A nanobody against a bacterial ArsR-type helix-turn-helix protein

The starting design was a 112-residue nanobody, modelled against a helix end, loop and strand of a bacterial HTH ArsR-type domain-containing protein. All structures and binding effects described here were computed, and none is an experimental result.

Target sequence: MIAKTKIAKTQAANLKVKLFRGFSDHSRMAILNALRSRPLTVNEIVEMTGLTQSNVSNHLGCLRCCDLVVRQQQGRFVYYQLSDERIAKLLDLADELLADVALGVNQCDHYD

Starting nanobody sequence: EVQLVESGGGLVQAGGSLRLSCVASGIIVEFRIMAWYRQPPGNERDWVATIGLGSTTYADSVKGRFTVSRDNAKNTLYLQMNSLEPEDTATYYCWDNRRDIWGQGTLVTVSS

Predicted complex (target, then binder):
């Protein structure tokens, strides 16, 4: 009983760390931000982010394997979208928080 | 090795119903984002429905008529198709988002 509860709490914490590591890449964050409004093709994501096509494709693969984006083929076009509206809500909340803590975050050297 | 095996296709009259099955091995259906697609004869493959971790979404052409569900005990994804129309004639495929793996497909023919 008690050991099962400790394992579940430890596993949940480790998974949360992995989730946030998925977000904490400049390219992946740019891609996720682009997808907040609508499904996009790779070419549209490239155009919106300024990243290379190979970089976008590689990161979309990573995001898909982590269940953060979903690939959706319609005819000859392949679209990507956020897998869950809660991802967009998480990013919305991060923007709200940054409105208050951006100075402290910008000056912090611990995460370089 | 991951395998997806569709079954349950066949000939059905317009207005009829049919349930397709996708039996999975090598993955646990309960924890996957999965989808149904269909490929009409001579046409591209089109998205039908996605079952996510917290929600299910449908193409406009099938909303209200098709339902996706899981049977976790049998590790199986279902597509219940009601009020079938000749335009629903296609080979139906199940798909796993994380691995980008397709089944072999099952043919559904809707006669007028």
């Amino acid at each position: 009983m008690i050991a099962k509860t400790k394992i579940a709490k430890t596993q949940a914490a480790n998974l949360k760390v992995k989730l946030f590591r998925g977000f904490s890449d400049h390219s992946r964050m740019a891609i996720l931000n682009a997808l907040r409004s609508r499904p996009l093709t790779v070419n549209e994501i490239v155009e919106m982010t300024g990243l290379t096509q190979s970089n976008v494709s590689n990161h979309l693969g990573c995001l898909r394997c982590c269940d953060l984006v979903v690939r959706q083929q319609q005819g000859r076009f392949v679209y990507y979208q956020l897998s869950d509206e809660r991802i967009a809500k998480l990013l919305d909340l991060a923007d709200e928080l940054l409105a208050d803590v951006a100075l402290g975050v910008n000056q912090c050297d611990h995460y370089d | 090795e991951v395998q997806l095996v569709e079954s349950g296709g066949g000939l059905v009259q317009a207005g009829g119903s049919l349930r397709l099955s996708c039996v999975a091995s090598g993955i646990i259906v309960e924890f996957r984002i999965m989808a149904w697609y269909r490929q009409p004869p001579g046409n591209e493959r089109d998205w039908v429905a996605t079952i996510g971790l917290g929600s299910t979404t449908y193409a406009d052409s099938v909303k209200g008529r098709f339902t996706v569900s899981r049977d976790n005990a049998k590790n199986t994804l279902y597509l219940q198709m009601n009020s079938l129309e000749p335009e629903d004639t296609a080979t139906y495929y199940c798909w796993d988002n994380r691995r980008d793996i397709w089944g072999q497909g099952t043919l559904v023919t809707v006669s007028s």

Numbering runs sequentially along each chain and follows no antibody scheme. The nanobody's CDR3 (Trp95, Asn97, Arg98 and Asp100) lay across the target's helical Arg64 and Cys65, loop residue Asp67 and strand residues Val69 to Arg71. Ile33 of CDR1 rested on target Asp67 and Val70, while framework residues Tyr37, Glu44, Asp46 and Trp47 met target Gln72, Gln73 and Gly75. Every swap below was made in the nanobody, on the best design so far, called the template.

1. Leu53→Phe + Gly54→Ser, both in CDR2, was predicted to strengthen binding. Leu53 had only grazed target Asp67, whereas the larger phenylalanine packed against it. Serine supplied a hydroxyl where glycine had no side chain, and hydrogen-bonded to target Asp84. These gains apparently outweighed the loss of Trp95's contact with target Val70, although neither swap can be credited alone. This variant became the template.

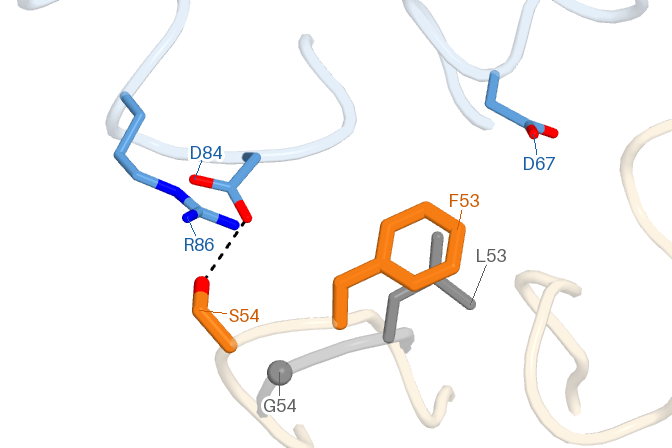
Leu53→Phe + Gly54→Ser beside target Asp67, Asp84 and Arg86, with old side chains gray, new ones orange and target residues blue. In every panel, a dashed line is a polar contact in that particular model; the discussion ignores those that don't recur across predictions.

2. Asn97→Phe + Asp100→Gln, in CDR3, was far inferior by the score. Asn97 had hydrogen-bonded to the backbone of target Val69 and Arg71, and Asp100 had formed a salt bridge with Arg71. Phenylalanine cannot make those side-chain bonds, and glutamine has no charge. Either loss may have mattered, but the variant had no reliable pose to inspect.

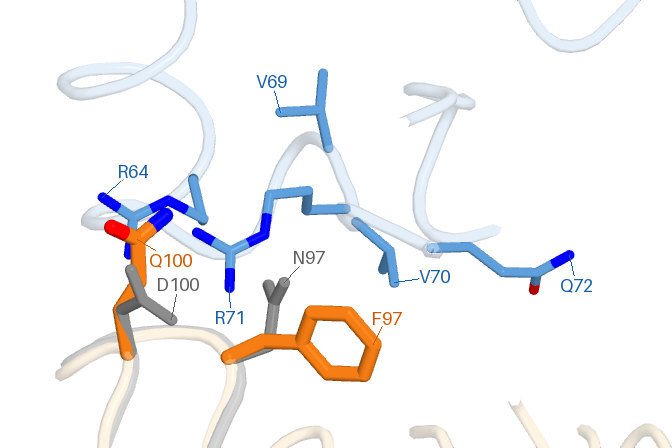
Asn97→Phe + Asp100→Gln laid onto the template's pose, near target Arg64 and Val69 to Gln72.

3. Asn97→Val alone was predicted to destabilize the complex severely, and no dependable pose emerged. Valine is close to asparagine in size but has no amide to pair with the backbone of target Val69 and Arg71. The position therefore seemed to need hydrogen bonding as well as packing against Val70.

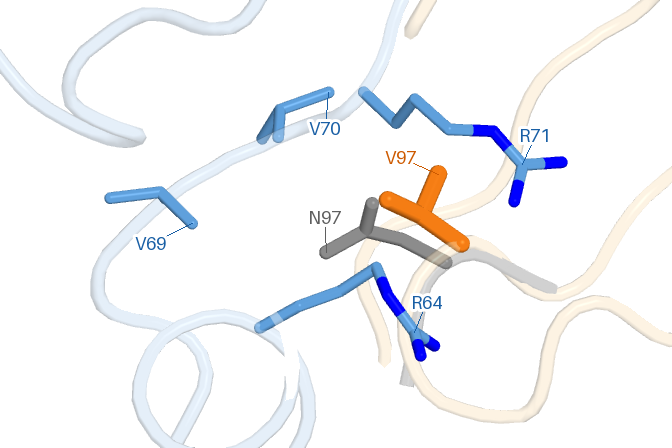
Asn97→Val laid onto the template's pose, near target Arg64, Val69, Val70 and Arg71.

4. Gly26→Phe, in CDR1, was predicted to weaken binding greatly. The glycine had no consistent contact with the target and the variant could not be placed with confidence, so contacts do not explain the result. Glycine tolerates unusual backbone angles, which the loop may have needed.

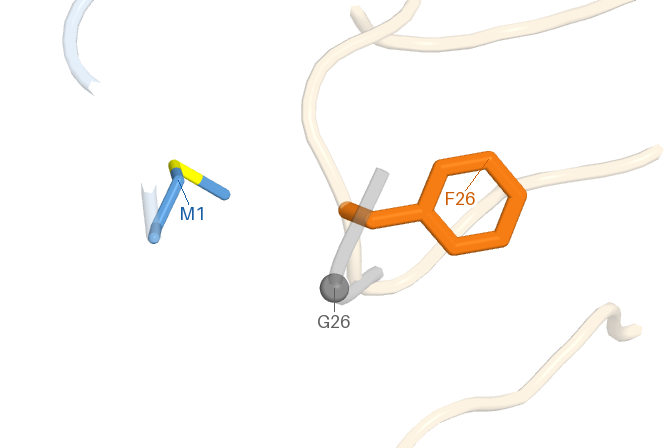
Gly26→Phe laid onto the template's pose, with target Met1.

5. Thr50→Val + Arg98→Pro was much inferior by the score. Thr50 in CDR2 had merely brushed target Gln72, but Arg98 in CDR3 had packed on Cys65 and bonded through its backbone to Arg64. Proline restricts the backbone and lacks its NH, making it the likelier cause, although the swaps were not separated and the pose was uncertain.

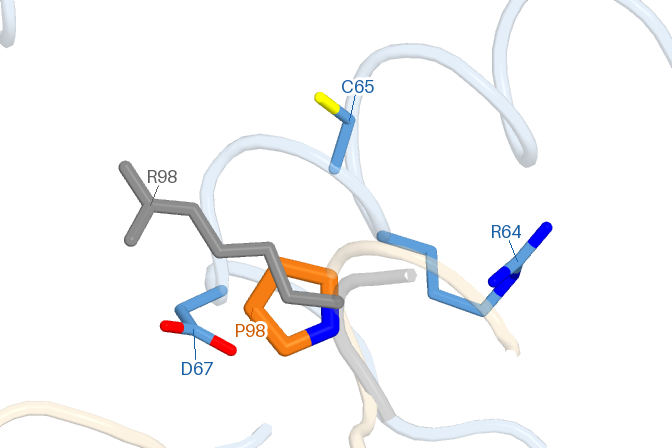
Arg98→Pro near target Arg64, Cys65 and Asp67.

6. Phe31→Leu + Arg99→Leu was predicted to stabilize the complex. In CDR1, leucine gave up the packing of Phe31 against target Lys4. In CDR3, Leu99 touched target Arg64 as lightly as Arg99 had. With no contact gained, the cause was unclear, though removing a positive charge near Arg64 may have eased repulsion. Both swaps were carried forward.

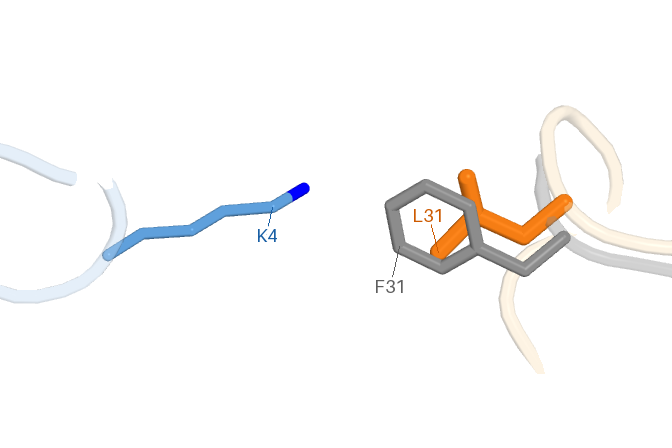
Phe31→Leu beside target Lys4.

7. Arg98→Gln + Asp100→Gln was predicted to weaken binding sharply and left no trustworthy pose. In the template, Arg98 formed a salt bridge with target Asp67, and Asp100 formed one with target Arg71. Neutral glutamines could preserve neither, which suggested a role for at least one of the original side chains.

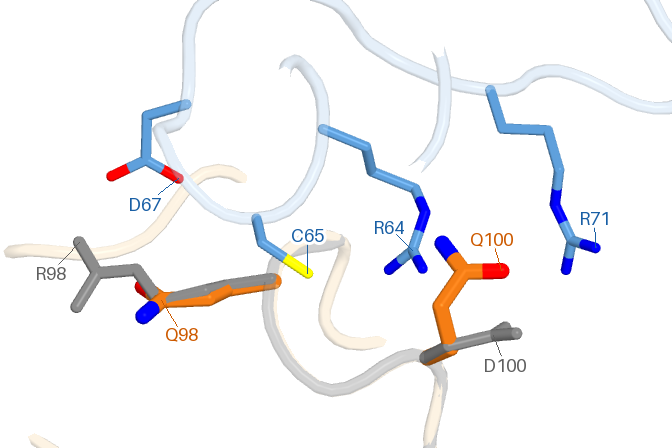
Arg98→Gln + Asp100→Gln laid onto the template's pose, near target Arg64, Cys65, Asp67 and Arg71.

8. Arg32→Lys, in CDR1, was superior by the score. Arginine had made no stable contact, and lysine, also positive, only just reached target Asp67. The larger changes lay nearby: Asn97 gained a hydrogen bond to Asp67, Phe53 packed on target Asp84, and Arg98 exchanged its salt bridge with Asp67 for packing. Ser54's bond to Asp84 was lost, as was one from Tyr37 to the backbone of target Arg71. The benefit was probably indirect, and this variant became the template.

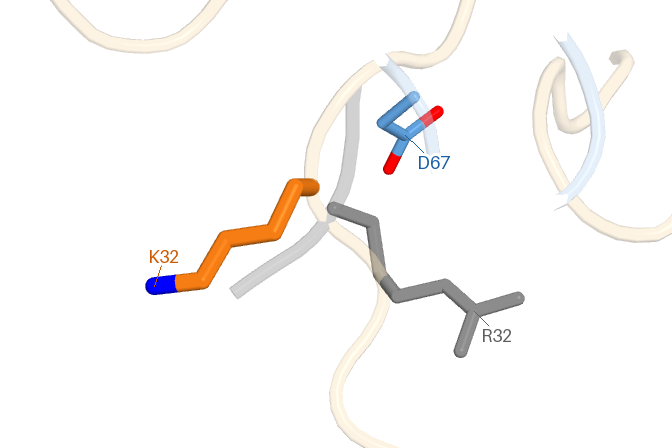
Arg32→Lys beside target Asp67.

9. Asn97→Ile + Leu99→Gly was predicted to destabilize the complex greatly, leaving its arrangement unresolved. Isoleucine could not reproduce Asn97's bonds to target Asp67 and the strand backbone. Leu99 had little contact to lose, but glycine may have loosened CDR3.

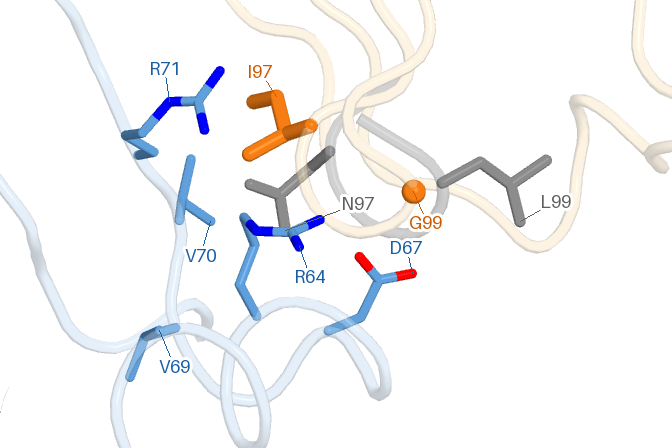
Asn97→Ile + Leu99→Gly laid onto the template's pose, near target Arg64, Asp67 and Val69 to Arg71.

10. Asn97→Ser + Arg98→Glu proved far inferior by the score and gave no credible pose. Serine is polar, but perhaps too short to span the partners of Asn97. Glutamate put a negative charge where Arg98 had packed on target Cys65 and acidic Asp67. Either change could account for the decline.

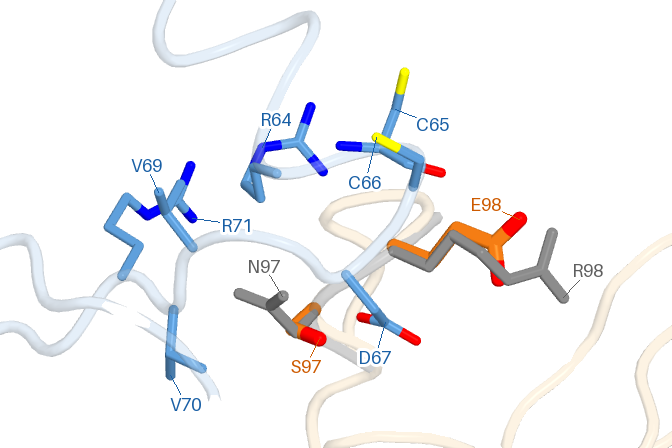
Asn97→Ser + Arg98→Glu laid onto the template's pose, near target Arg64 to Asp67 and Val69 to Arg71.

11. Ile33→Ser, in CDR1, was predicted to weaken binding substantially. Isoleucine had packed on target Asp67 and Val70, which the small, polar serine scarcely reached. Trp47 gained contact with target Gln74, and Ser54 regained its bond to Asp84, but these evidently did not replace the lost nonpolar packing.

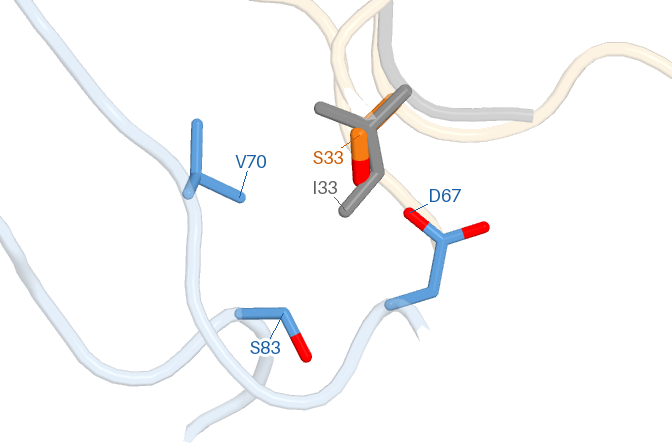
Ile33→Ser near target Asp67, Val70 and Ser83.

12. With Asn97→Gly, the complex was predicted to be strongly destabilized. All the hydrogen bonds at this position disappeared, leaving a faint contact with target Val70, and the nanobody shifted. Ile33 left target Asp67 and met Gln81 and Ser83, Tyr37 traded packing on Gln73 for a bond to Gln72, and Trp47 lost its hold on Gln72. Asn97 thus appeared to keep the wider interface in register.

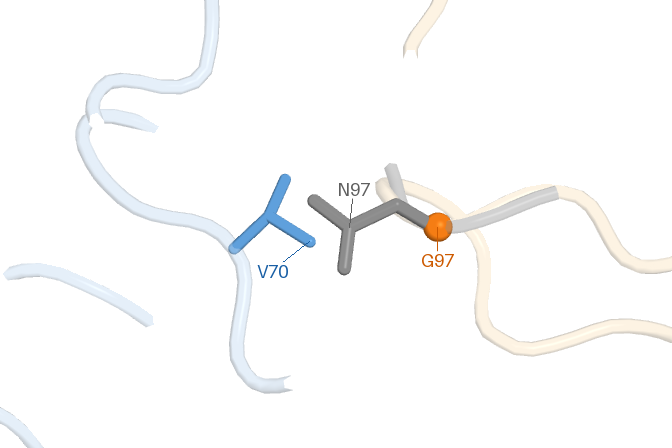
Asn97→Gly near target Val70, with the previous nanobody laid onto the new pose.

13. Lys32→Tyr + Asn97→Tyr was much inferior by the score, with no reliable placement. Lys32 had only skimmed target Asp67, whereas Asn97 sat closely against the strand. A bulky ring at 97 probably could not fit the amide's bonding geometry, though Tyr32 may also have contributed.

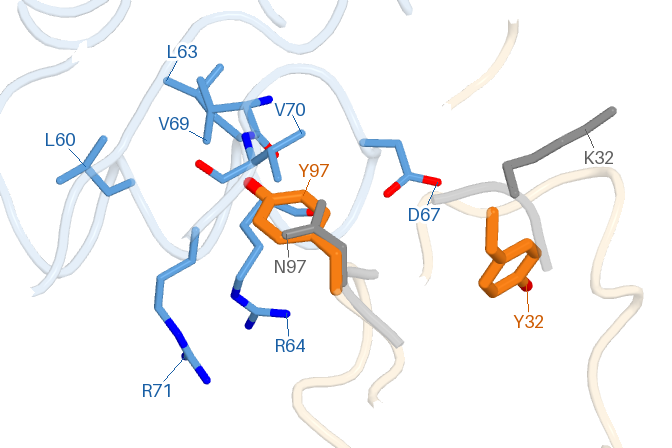
Lys32→Tyr + Asn97→Tyr laid onto the template's pose, near target Leu60, Leu63, Arg64, Asp67 and Val69 to Arg71.

14. Ile33→Leu + Leu99→Gly was predicted to weaken binding greatly. Leu33 still packed on target Asp67 but met Ser83 instead of Val70. Gly99 kept a marginal contact with target Arg64, while Asp100 stopped packing on that residue. As with Ser33, packing on Val70 was lost, suggesting that isoleucine's shape mattered, but a more flexible CDR3 could also have been responsible.

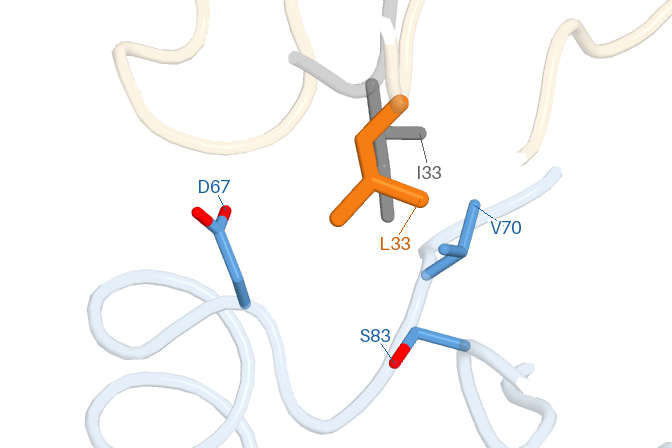
Ile33→Leu near target Asp67, Val70 and Ser83.

15. Phe53→Glu + Arg98→Asn was predicted to destabilize the complex severely, and the pose was uncertain. Glutamate replaced a ring that had packed on target Asp84, inviting repulsion between like charges. Asparagine lacked the length and charge of Arg98 beside target Cys65 and Asp67. The two effects could not be separated.

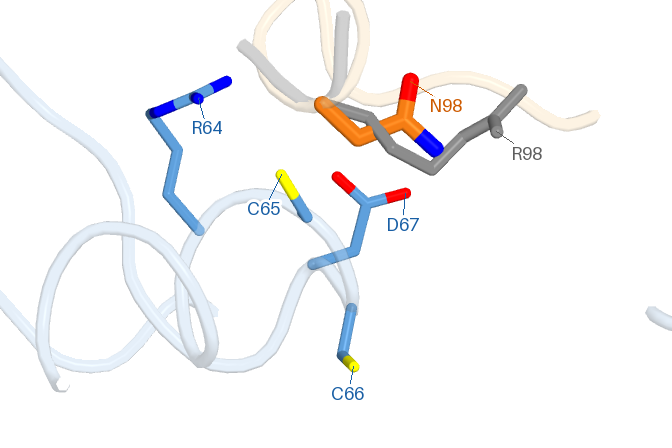
Arg98→Asn near target Arg64, Cys65, Cys66 and Asp67.

16. Arg98→Phe alone was far inferior by the score and yielded no convincing pose. Although the template's Arg98 no longer formed a salt bridge, a rigid, neutral ring could not replace it. Bulk was apparently insufficient against target Cys65 and Asp67, where arginine offered both flexibility and positive charge.

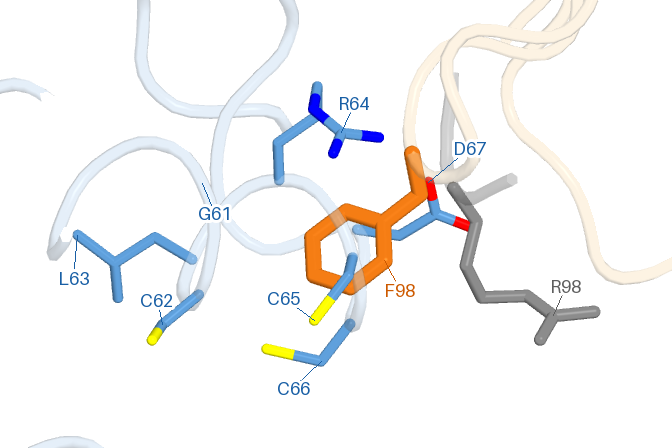
Arg98→Phe laid onto the template's pose, near target Gly61 to Asp67.

17. Asn97→His + Leu99→Phe was predicted to weaken binding sharply, again without a dependable pose. Histidine can form hydrogen bonds, but its ring probably could not match those of Asn97 to target Asp67, Val69 and Arg71. The added bulk at 99, near target Arg64, may have played a part.

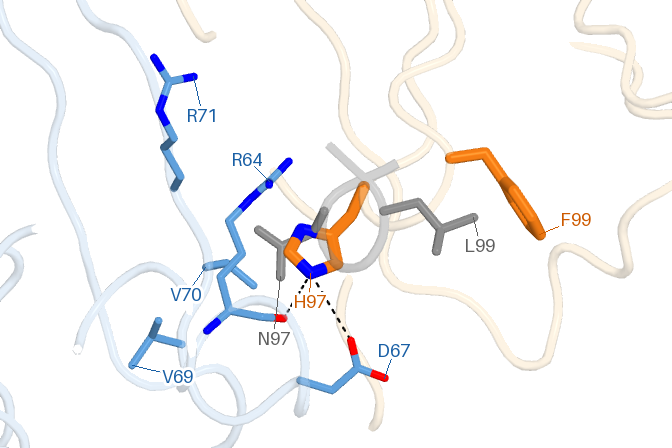
Asn97→His + Leu99→Phe near target Arg64, Asp67 and Val69 to Arg71.

The best design was variant 8, which carried Phe31→Leu + Arg32→Lys + Leu53→Phe + Gly54→Ser + Arg99→Leu. It was far superior to the starting design by the score, and its interface was predicted with confidence.

Final nanobody sequence: EVQLVESGGGLVQAGGSLRLSCVASGIIVELKIMAWYRQPPGNERDWVATIGFSSTTYADSVKGRFTVSRDNAKNTLYLQMNSLEPEDTATYYCWDNRLDIWGQGTLVTVSS

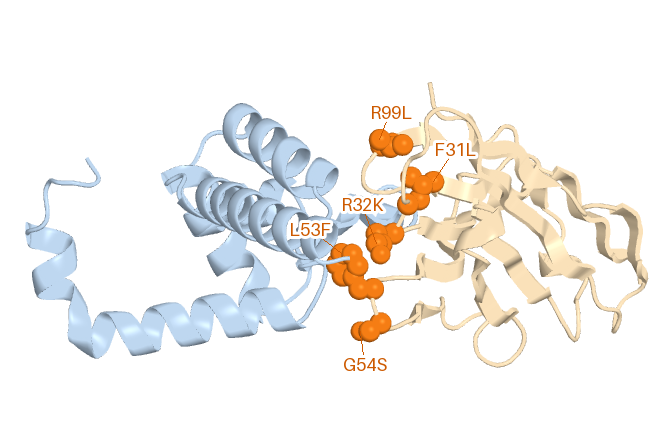
The final complex, with the target pale blue, the nanobody pale orange and side chains that differ from the start as orange spheres.

Against this target, the predictions favored three nanobody residues above all: Asn97, a compact amide bonding to target Asp67 and the backbone of Val69 and Arg71; Arg98, long and positive against Cys65 and Asp67; and Ile33, branched and nonpolar against Val70. Asp100's salt bridge with target Arg71 also seemed worth keeping, although it was never changed alone. Tyr37 and Trp47 supplied aromatic packing on target Gln73 and Gln72, and Phe53 did so on Asp84. The predicted gains came from the edges of this core, including lysine at 32 and the paired leucines at 31 and 99. The predictions disfavored every replacement tried at 33, 97 and 98, as well as phenylalanine in place of Gly26. Glycine at 99 and an acid at 53 were also suspect, though each appeared only alongside another swap.